User: The target is the CRISPR-associated endoribonuclease Cas2 from Clostridia incertae sedis: MLLVVTYDVNTADPGGAQRLRQVAKLCERYGARVQNSVFEVMVDAAQLTVLKSELQRTMDPEKDSIRFYRLGNHYQNKIDTLGRSAKVEAGQPLIL
The starting antibody Fv, numbered sequentially along each chain, is: VH: QVQLQESGPGLVAPSQSLSITCTVSGFSLTSYGINWVRQPPGKGLEWLGMIAGENIILYNSALKSRLSISKDNSKSQVFLKMNSLHTDDTARYYCARDTPRSLDYWGQGTTVTVSS VL: DIVLTQSPASLSASVGETVTITCRASGNVDDVLAWYQQKQGKSPQLLVYYADNLDDGVPSRFSGSGSGTQYSLKINSLQPDDFGSYYCQHADSGTVTFGGGTKLEIK

The predicted pose of the binder on its target:
């Protein structure tokens, strides 16, 4: 299933840029970074459990927040875009 | 103010079970994970496991068959149970808050002695 | 699983000296490394997180550094209160791992 993961972090705070880098690495294991703090990931239930565990151990729950938007398996008509391409990195493209 | 406090039995006989309660205050167990760590006398730190979020429980693989971690978010309590105790399970047992990728607040620990 | 090897296992130094403790990881831990101080008879206390960020209230004479597999904790101008054991720690998706510890004693 496809998820959109959004991460609200202030990278000027101590550890903030490091936390964003680690969140990005975790999400990029299963998908792509489509904007600076927005990720599209393809996971099953077990992978989602692991990803949530890793994200919770990486974020600062007093300063940061993470949102998960579950688009499911039939997500093609649920994503509209404007402006430059949503595909930010070319290495391992996620289903767009 | 963040605080963690362990409460355990003190002395336990071999082959019996150990139960320790970690009571937390100043933060929510829905926002932070809790790790269990023990330290045998004169030795280093050994991670036992953690509980986080809605249903995330991880165990030290060497001890997994004897461990059970659970929590009650509404009571701000985390529970460690260890079965089939040996004398080398004698240690100080700590609970510690997990975030971010470190253990930022620790309880004072509770000593458990496994002896007949 | 990542193994953390600390060196030295023990260290003697005088007040006012600068000491450095090292932590080697068996694989790249990508700056996900913390340092703890444990004074005799007390609980561990977080000193450094993400390799080089000091926890709140930690004196600036403590500093962390390193990358990849090699990390260090430096204590400038050693104080009498700095006695105890120091541990490095890494956490990944499935485990938390501690180094074996370094005992710091005054000469």
């Amino acid at each position: 299933m496809l998820l959109v993961v959004t991460y609200d972090v202030n990278t000027a705070d101590p550890g903030g840029a490091q936390r964003l880098r680690q969140v990005a690495k975790l999400c990029e294991r299963y998908g792509a970074r489509v904007q600076n703090s927005v990720f599209e990931v393809m996971v099953d239930a077990a992978q989602l459990t692991v990803l949530k565990s890793e994200l919770q151990r990486t974020m600062d729950p007093e300063k940061d927040s993470i949102r998960f938007y579950r688009l499911g398996n039939h997500y093609q008509n649920k994503i509209d875009t404007l402006g430059r391409s949503a595909k930010v990195e070319a290495g391992q493209p996620l289903i767009l | 103010q963040v605080q963690l406090q362990e409460s355990g039995p003190g002395l336990v006989a071999p082959s019996q079970s150990l139960s320790i309660t970690c009571t937390v205050s100043g933060f929510s167990l829905t926002s932070y994970g809790i790790n269990w760590v023990r330290q045998p006398p004169g030795k280093g730190l050994e991670w036992l496991g953690m509980i986080a979020g809605e249903n995330i429980i991880l165990y030290n693989s060497a001890l997994k068959s004897r461990l059970s971690i659970s929590k009650d978010n509404s009571k701000s309590q985390v529970f460690l149970k260890m079965n089939s105790l040996h004398t080398d399970d004698t240690a100080r047992y700590y609970c510690a808050r997990d975030t971010p990728r470190s253990l930022d607040y620790w309880g004072q620990g509770t000593t458990v002695t496994v002896s007949s | 699983d990542i193994v953390l090897t600390q060196s030295p296992a023990s260290l003697s130094a005088s007040v006012g000296e600068t000491v450095t403790i090292t932590c080697r990881a068996s694989g790249n831990v990508d700056d996900v490394l913390a340092w703890y101080q444990q004074k005799q008879g007390k609980s561990p206390q977080l000193l450094v997180y993400y390799a080089d960020n000091l926890d709140d209230g930690v004196p600036s004479r403590f500093s962390g550094s390193g990358s990849g597999t090699q990390y260090s904790l430096k204590i400038n101008s050693l104080q009498p209160d700095d006695f105890g054991s120091y541990y490095c720690q890494h956490a990944d998706s499935g485990t938390v791992t501690f180094g074996g510890g370094t005992k710091l004693e005054i000469k």

Advisor: Every structure and binding outcome here comes from computational prediction, not measurement.

User: What happens with HC M50E plus LC V32S?

Advisor: Predicted affinity falls sharply. In the starting design, HC M50 in CDR-H2 rests against target R57, and LC V32 in CDR-L1 against target Q22. Both swaps replace a nonpolar side chain with a polar one, which may undermine that packing. The mutant cannot be placed reliably on the target, so the cause is uncertain, and the start remains the reference.

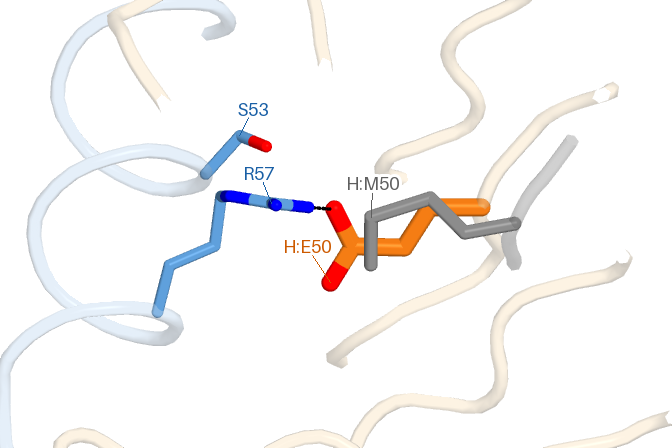
HC M50E beside target S53 and R57, with the old side chain gray, the new one orange and target residues blue. The close-ups each come from a single predicted structure, whose polar contacts are dashed; only those that persist from model to model count as bonds in the text.

User: And HC S31I?

Advisor: It ranks about level with the reference. This CDR-H1 serine only grazes target Q56 and P61. Isoleucine settles against the P61 ring, a reasonable nonpolar pairing, but brings no evident benefit and is not kept.

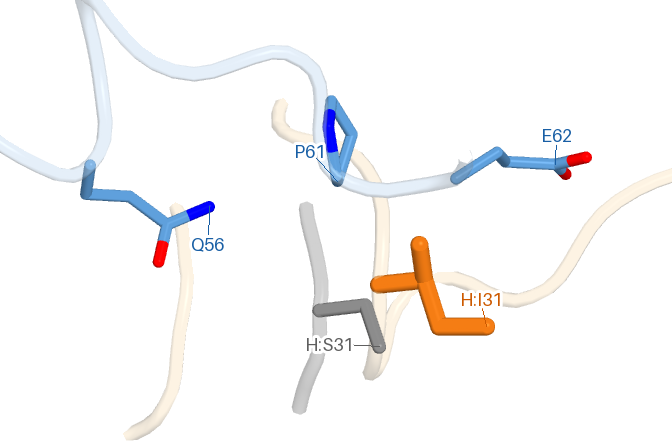
HC S31I with target Q56, P61 and E62.

User: What does LC G94Y do?

Advisor: It gives a predicted gain and becomes the reference. The CDR-L3 glycine hardly reaches target R57, whereas tyrosine extends far enough to hydrogen-bond with target E54. Neighboring LC S93 also gains a backbone hydrogen bond to target R57, so the benefit may come partly from how the loop sits.

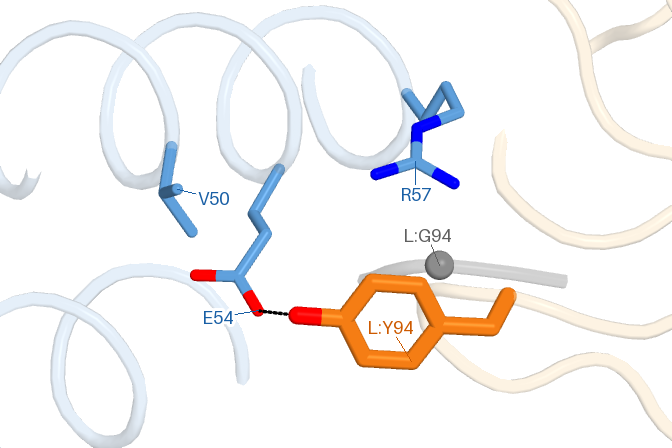
LC G94Y with target V50, E54 and R57.

User: How does HC Y32T fare?

Advisor: Predicted affinity is essentially unchanged, and the tyrosine stays. Its ring lies against P61 and E62 in a target loop. Threonine gives up that packing but hydrogen-bonds to E62, while LC Y50 loses contact with target Q22. An aromatic ring appears dispensable at HC 32.

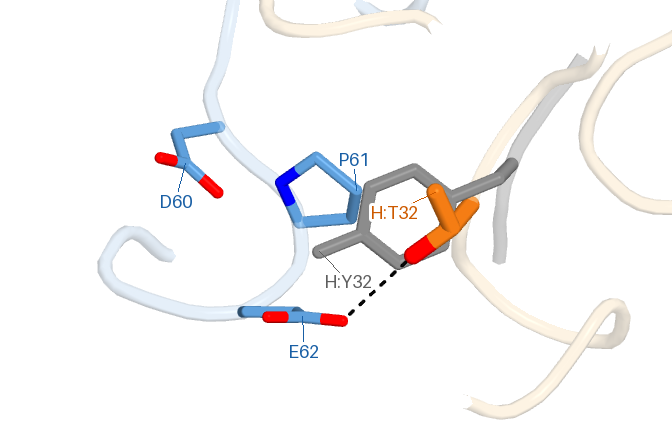
HC Y32T with target D60, P61 and E62.

User: What about HC I56F and L58G together with LC D31S and Y50Q?

Advisor: This mutant ranks lower and is dropped. In CDR-H2, HC F56 lies against target S53 and E54, where isoleucine touched S53 and R57, and HC G58 gives up leucine's contact with target R57. LC D31S removes a salt bridge to target R21. LC Y50 in CDR-L2 spans target Q18, R19 and Q22, but glutamine retains only Q18. Any of these changes could contribute.

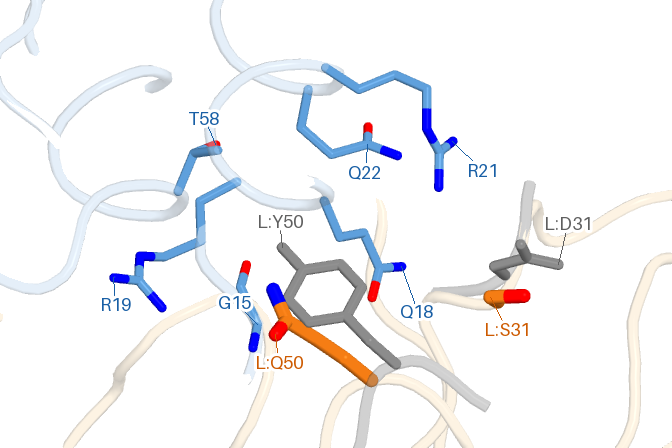
LC Y50Q and D31S with target G15, Q18, R19, R21, Q22 and T58.

User: And HC I56V, P100V and R101P with LC Y49H?

Advisor: The result is a large predicted loss, so none is kept. In the reference, HC I56 touches target S53 and R57, and framework LC Y49 touches target P14. In CDR-H3, HC P100 sits against target R19, T58 and D60, and HC R101 hydrogen-bonds to target T58. Moving the proline could reshape this loop, and it removes the arginine's hydrogen-bond donors. With no dependable model of the complex, that remains a guess.

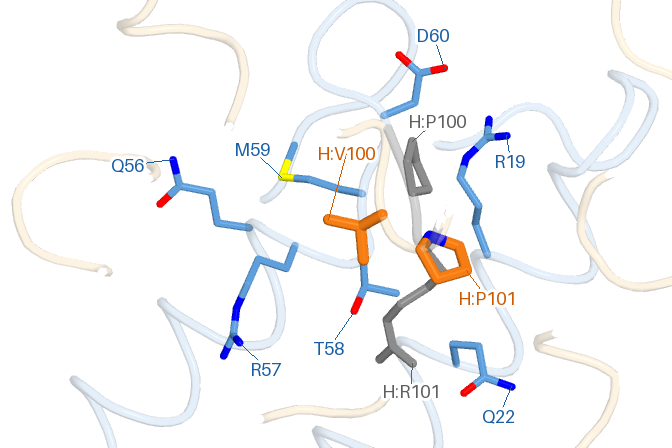
HC P100V and R101P, overlaid on the reference pose, with target R19, Q22 and Q56 through D60.

User: What if HC I56V is paired with LC N53T?

Advisor: Predicted affinity rises, and this pair enters the reference. HC V56 contacts target T49 and S53 instead of S53 and R57. In CDR-L2, threonine nestles against target P14 and G15, which asparagine only brushed. HC T30, S31 and G53 also gain backbone hydrogen bonds to target Q56, although LC Y94 loses its bond to target E54. The interface seems to resettle, and neither swap can be credited alone.

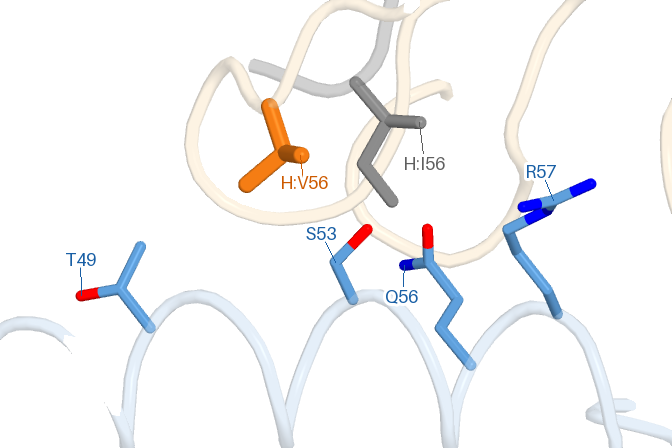
HC I56V with target T49, S53, Q56 and R57.

User: How about LC D92W?

Advisor: It ranks far lower and is discarded. This CDR-L3 aspartate makes a backbone hydrogen bond to target R57. Tryptophan lacks that bond and leans on target K25 and L26, while LC D30 and D31 lose hydrogen bonds to target R21 and Q18, respectively. The bulky ring may disturb the light chain's fit, and it also removes a negative charge from a basic neighborhood.

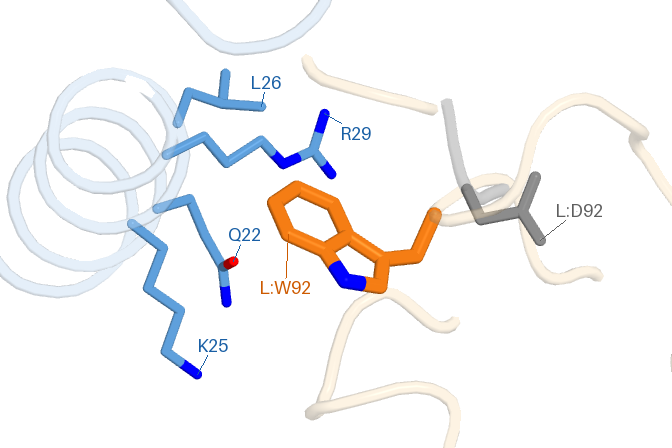
LC D92W with target Q22, K25, L26 and R29.

User: What do HC T30S and M50W do together?

Advisor: The ranking holds about steady, so the reference stands. HC W50 lies against target R57 as methionine does, suggesting room for another large nonpolar group. HC S30 loses threonine's backbone hydrogen bond to target Q56. At target E62, a salt bridge from HC R97 replaces a hydrogen bond from HC Y32.

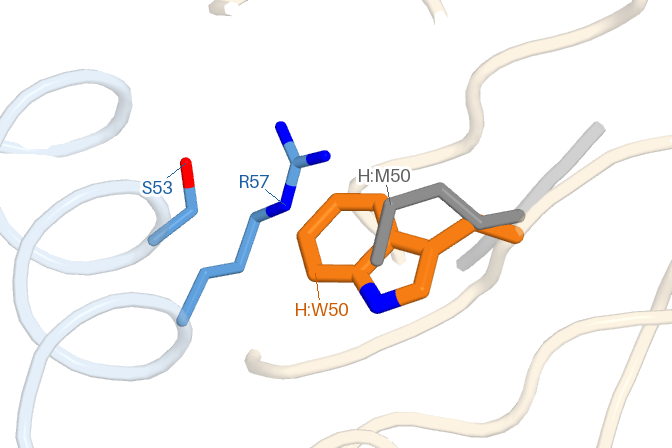
HC M50W with target S53 and R57.

User: And HC S31T with A52N?

Advisor: The mutant ranks higher and takes over as the reference. HC T31 keeps the backbone hydrogen bond to target Q56 and adds contact with target P61. In CDR-H2, HC N52 trades alanine's contact with target R57 for a hydrogen bond to target S53, and nearby HC E54 comes to rest on target K52 and S53. Either swap could be responsible, though reaching P61 did not help with HC S31I.

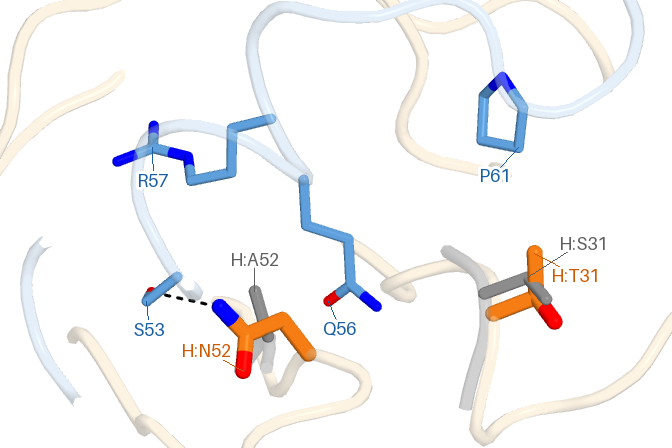
HC A52N and S31T with target S53, Q56, R57 and P61.

User: What is the effect of HC T99S?

Advisor: Predicted affinity drops steeply, so threonine stays. This CDR-H3 residue only skims target R57 and M59, and serine still skims R57, so direct contacts do not explain the size of the loss. Farther away, HC E54 leaves target K52 and S53, and HC R97 loses its salt bridge to target E62. The threonine's methyl group may help hold the loop in shape.

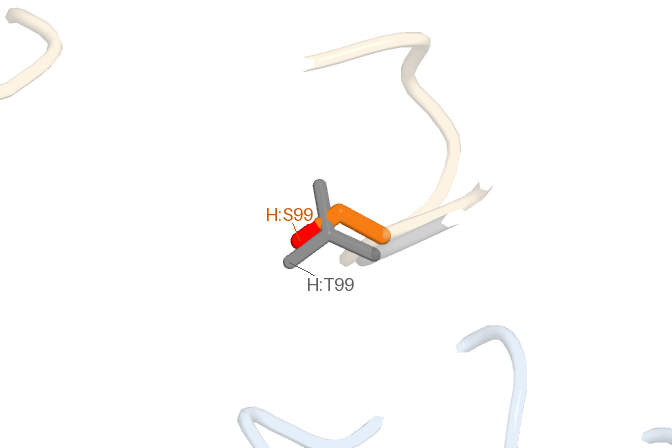
HC T99S, with no target residue near enough to draw.

User: How do HC E54Y and LC Y50S fare?

Advisor: They bring a heavy predicted loss and are left behind. HC Y54 keeps glutamate's contacts with target K52 and S53 and adds Q56, but removes a negative charge near that lysine. LC Y50 covers target Q18, R19 and Q22 and hydrogen-bonds to the backbone of target T58, whereas serine reaches only Q18. That resembles the earlier LC Y50Q mutant, making the missing ring a suspect, though neither mutant isolates it.

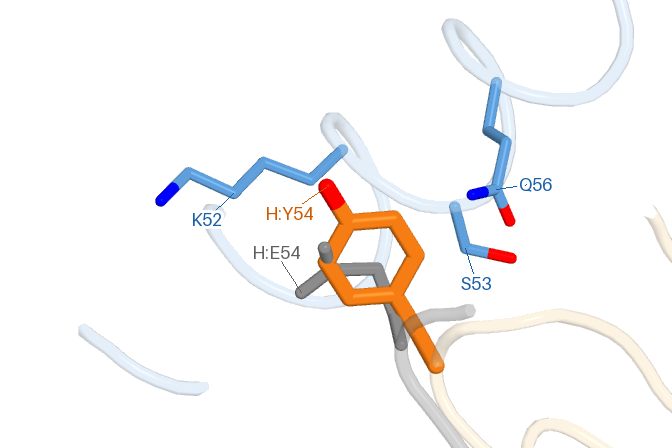
HC E54Y with target K52, S53 and Q56.

User: What does LC D92W do in the current reference?

Advisor: Again it ranks much lower and is not kept. The backbone hydrogen bond to target R57 disappears, and this time tryptophan finds no stable partner. LC S93 also loses its hydrogen bond to target E54. The shared loss of the R57 bond in both backgrounds suggests that aspartate supports a loop arrangement that tryptophan cannot.

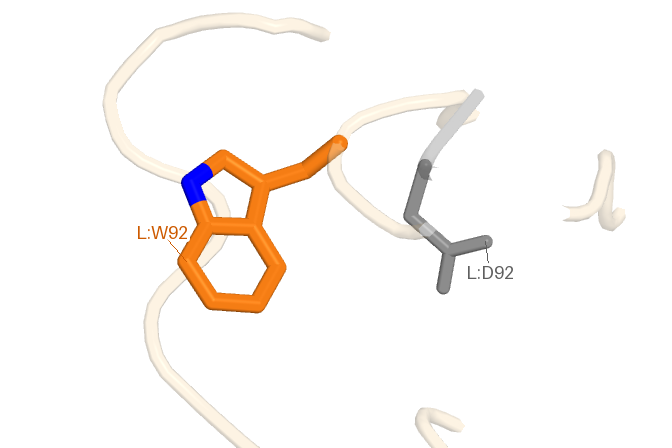
LC D92W, with no target residue within drawing range.

User: And HC N52V, V56I and P100T with LC Y49D?

Advisor: Together they yield a predicted gain, and all carry forward. HC V52 exchanges the hydrogen bond to target S53 for packing against target Q56 and R57. The restored HC I56 touches target T49 as well as S53. HC T100 stays against target D60, leaves M59 and forms a backbone-to-backbone hydrogen bond with target R57. Unlike proline, threonine has a backbone NH to offer, which may help. LC D49 loses tyrosine's hydrogen bond to target R19 and makes no lasting contact. Their separate contributions are unknown.

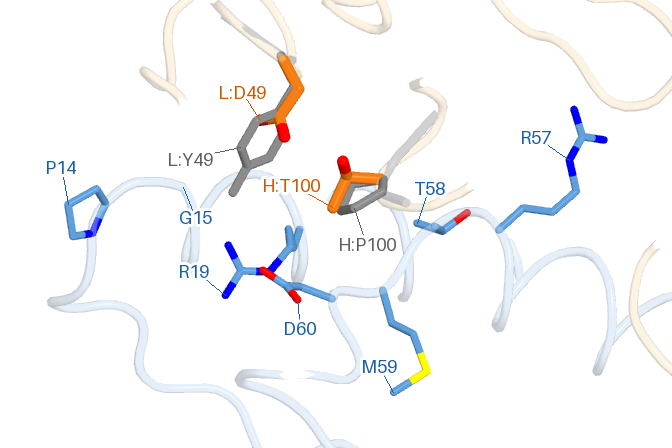
HC P100T and LC Y49D with target P14, G15, R19 and R57 through D60.

User: What about HC Y32I with LC D56E?

Advisor: There is no appreciable predicted change, so the reference is retained. HC I32 still meets target P61 but cannot make tyrosine's hydrogen bond to target E62. LC D56 in CDR-L2 is only at the fringe of target K63, and glutamate has no consistent partner. Both positions seem tolerant.

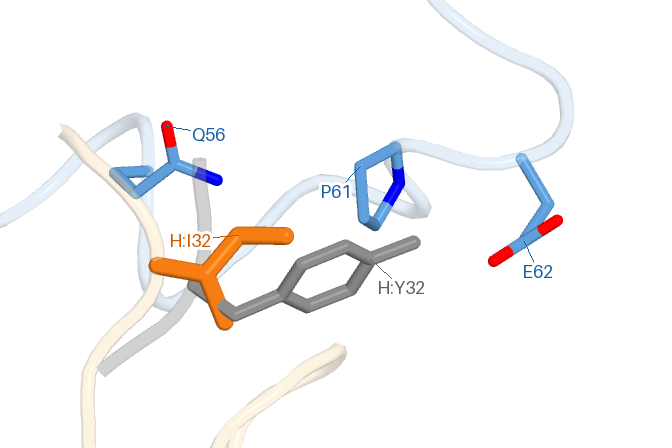
HC Y32I with target Q56, P61 and E62.

User: Which design is best overall?

Advisor: It is the current reference, which ranks far above the start and has a confidently modelled interface. Its net swaps are HC S31T, A52V and P100T, and LC Y49D, N53T and G94Y.

Its sequence is: VH: QVQLQESGPGLVAPSQSLSITCTVSGFSLTTYGINWVRQPPGKGLEWLGMIVGENIILYNSALKSRLSISKDNSKSQVFLKMNSLHTDDTARYYCARDTTRSLDYWGQGTTVTVSS VL: DIVLTQSPASLSASVGETVTITCRASGNVDDVLAWYQQKQGKSPQLLVDYADTLDDGVPSRFSGSGSGTQYSLKINSLQPDDFGSYYCQHADSYTVTFGGGTKLEIK

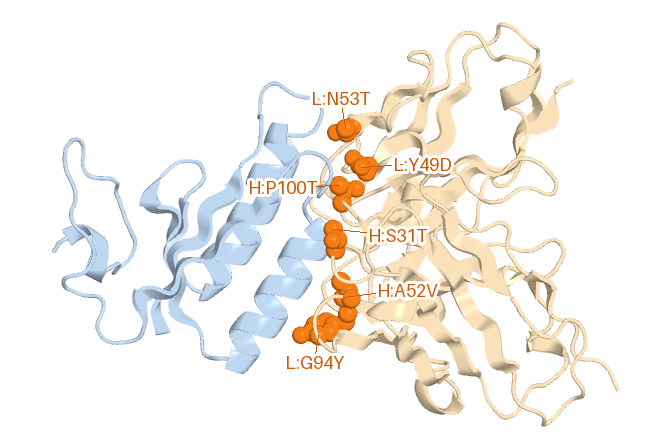
The whole final complex, with the target pale blue, the binder pale orange and side chains that differ from the start as orange spheres.

User: What does this target want from a binder?

Advisor: The predictions favor a close fit around the target helix carrying Q56, R57 and T58. Nonpolar side chains at HC 50, 52 and 56 cover this helix, and backbone hydrogen bonds link HC T30 and T31 to target Q56. Target R57 is the hub, hydrogen-bonded through backbone interactions with HC T100 and R101 and LC D92 and S93. HC R101 also forms a salt bridge with target E54.

On the other target helix, the favored design sets acidic LC D30 and D31 against R21 and K25, and aromatic LC Y50 across Q18, R19 and Q22. Compact LC T53 fits target P14 and G15. Tyrosine is preferred to glycine at LC 94, although its hydrogen bond does not persist, while HC 32 accepts varied side chains.

The clearest swaps to avoid are LC D92W and HC T99S, each a large predicted loss alone. The predictions also caution against shrinking LC Y50, placing proline at HC 101, or combining polar replacements at HC 50 and LC 32, though that evidence comes only from combined swaps.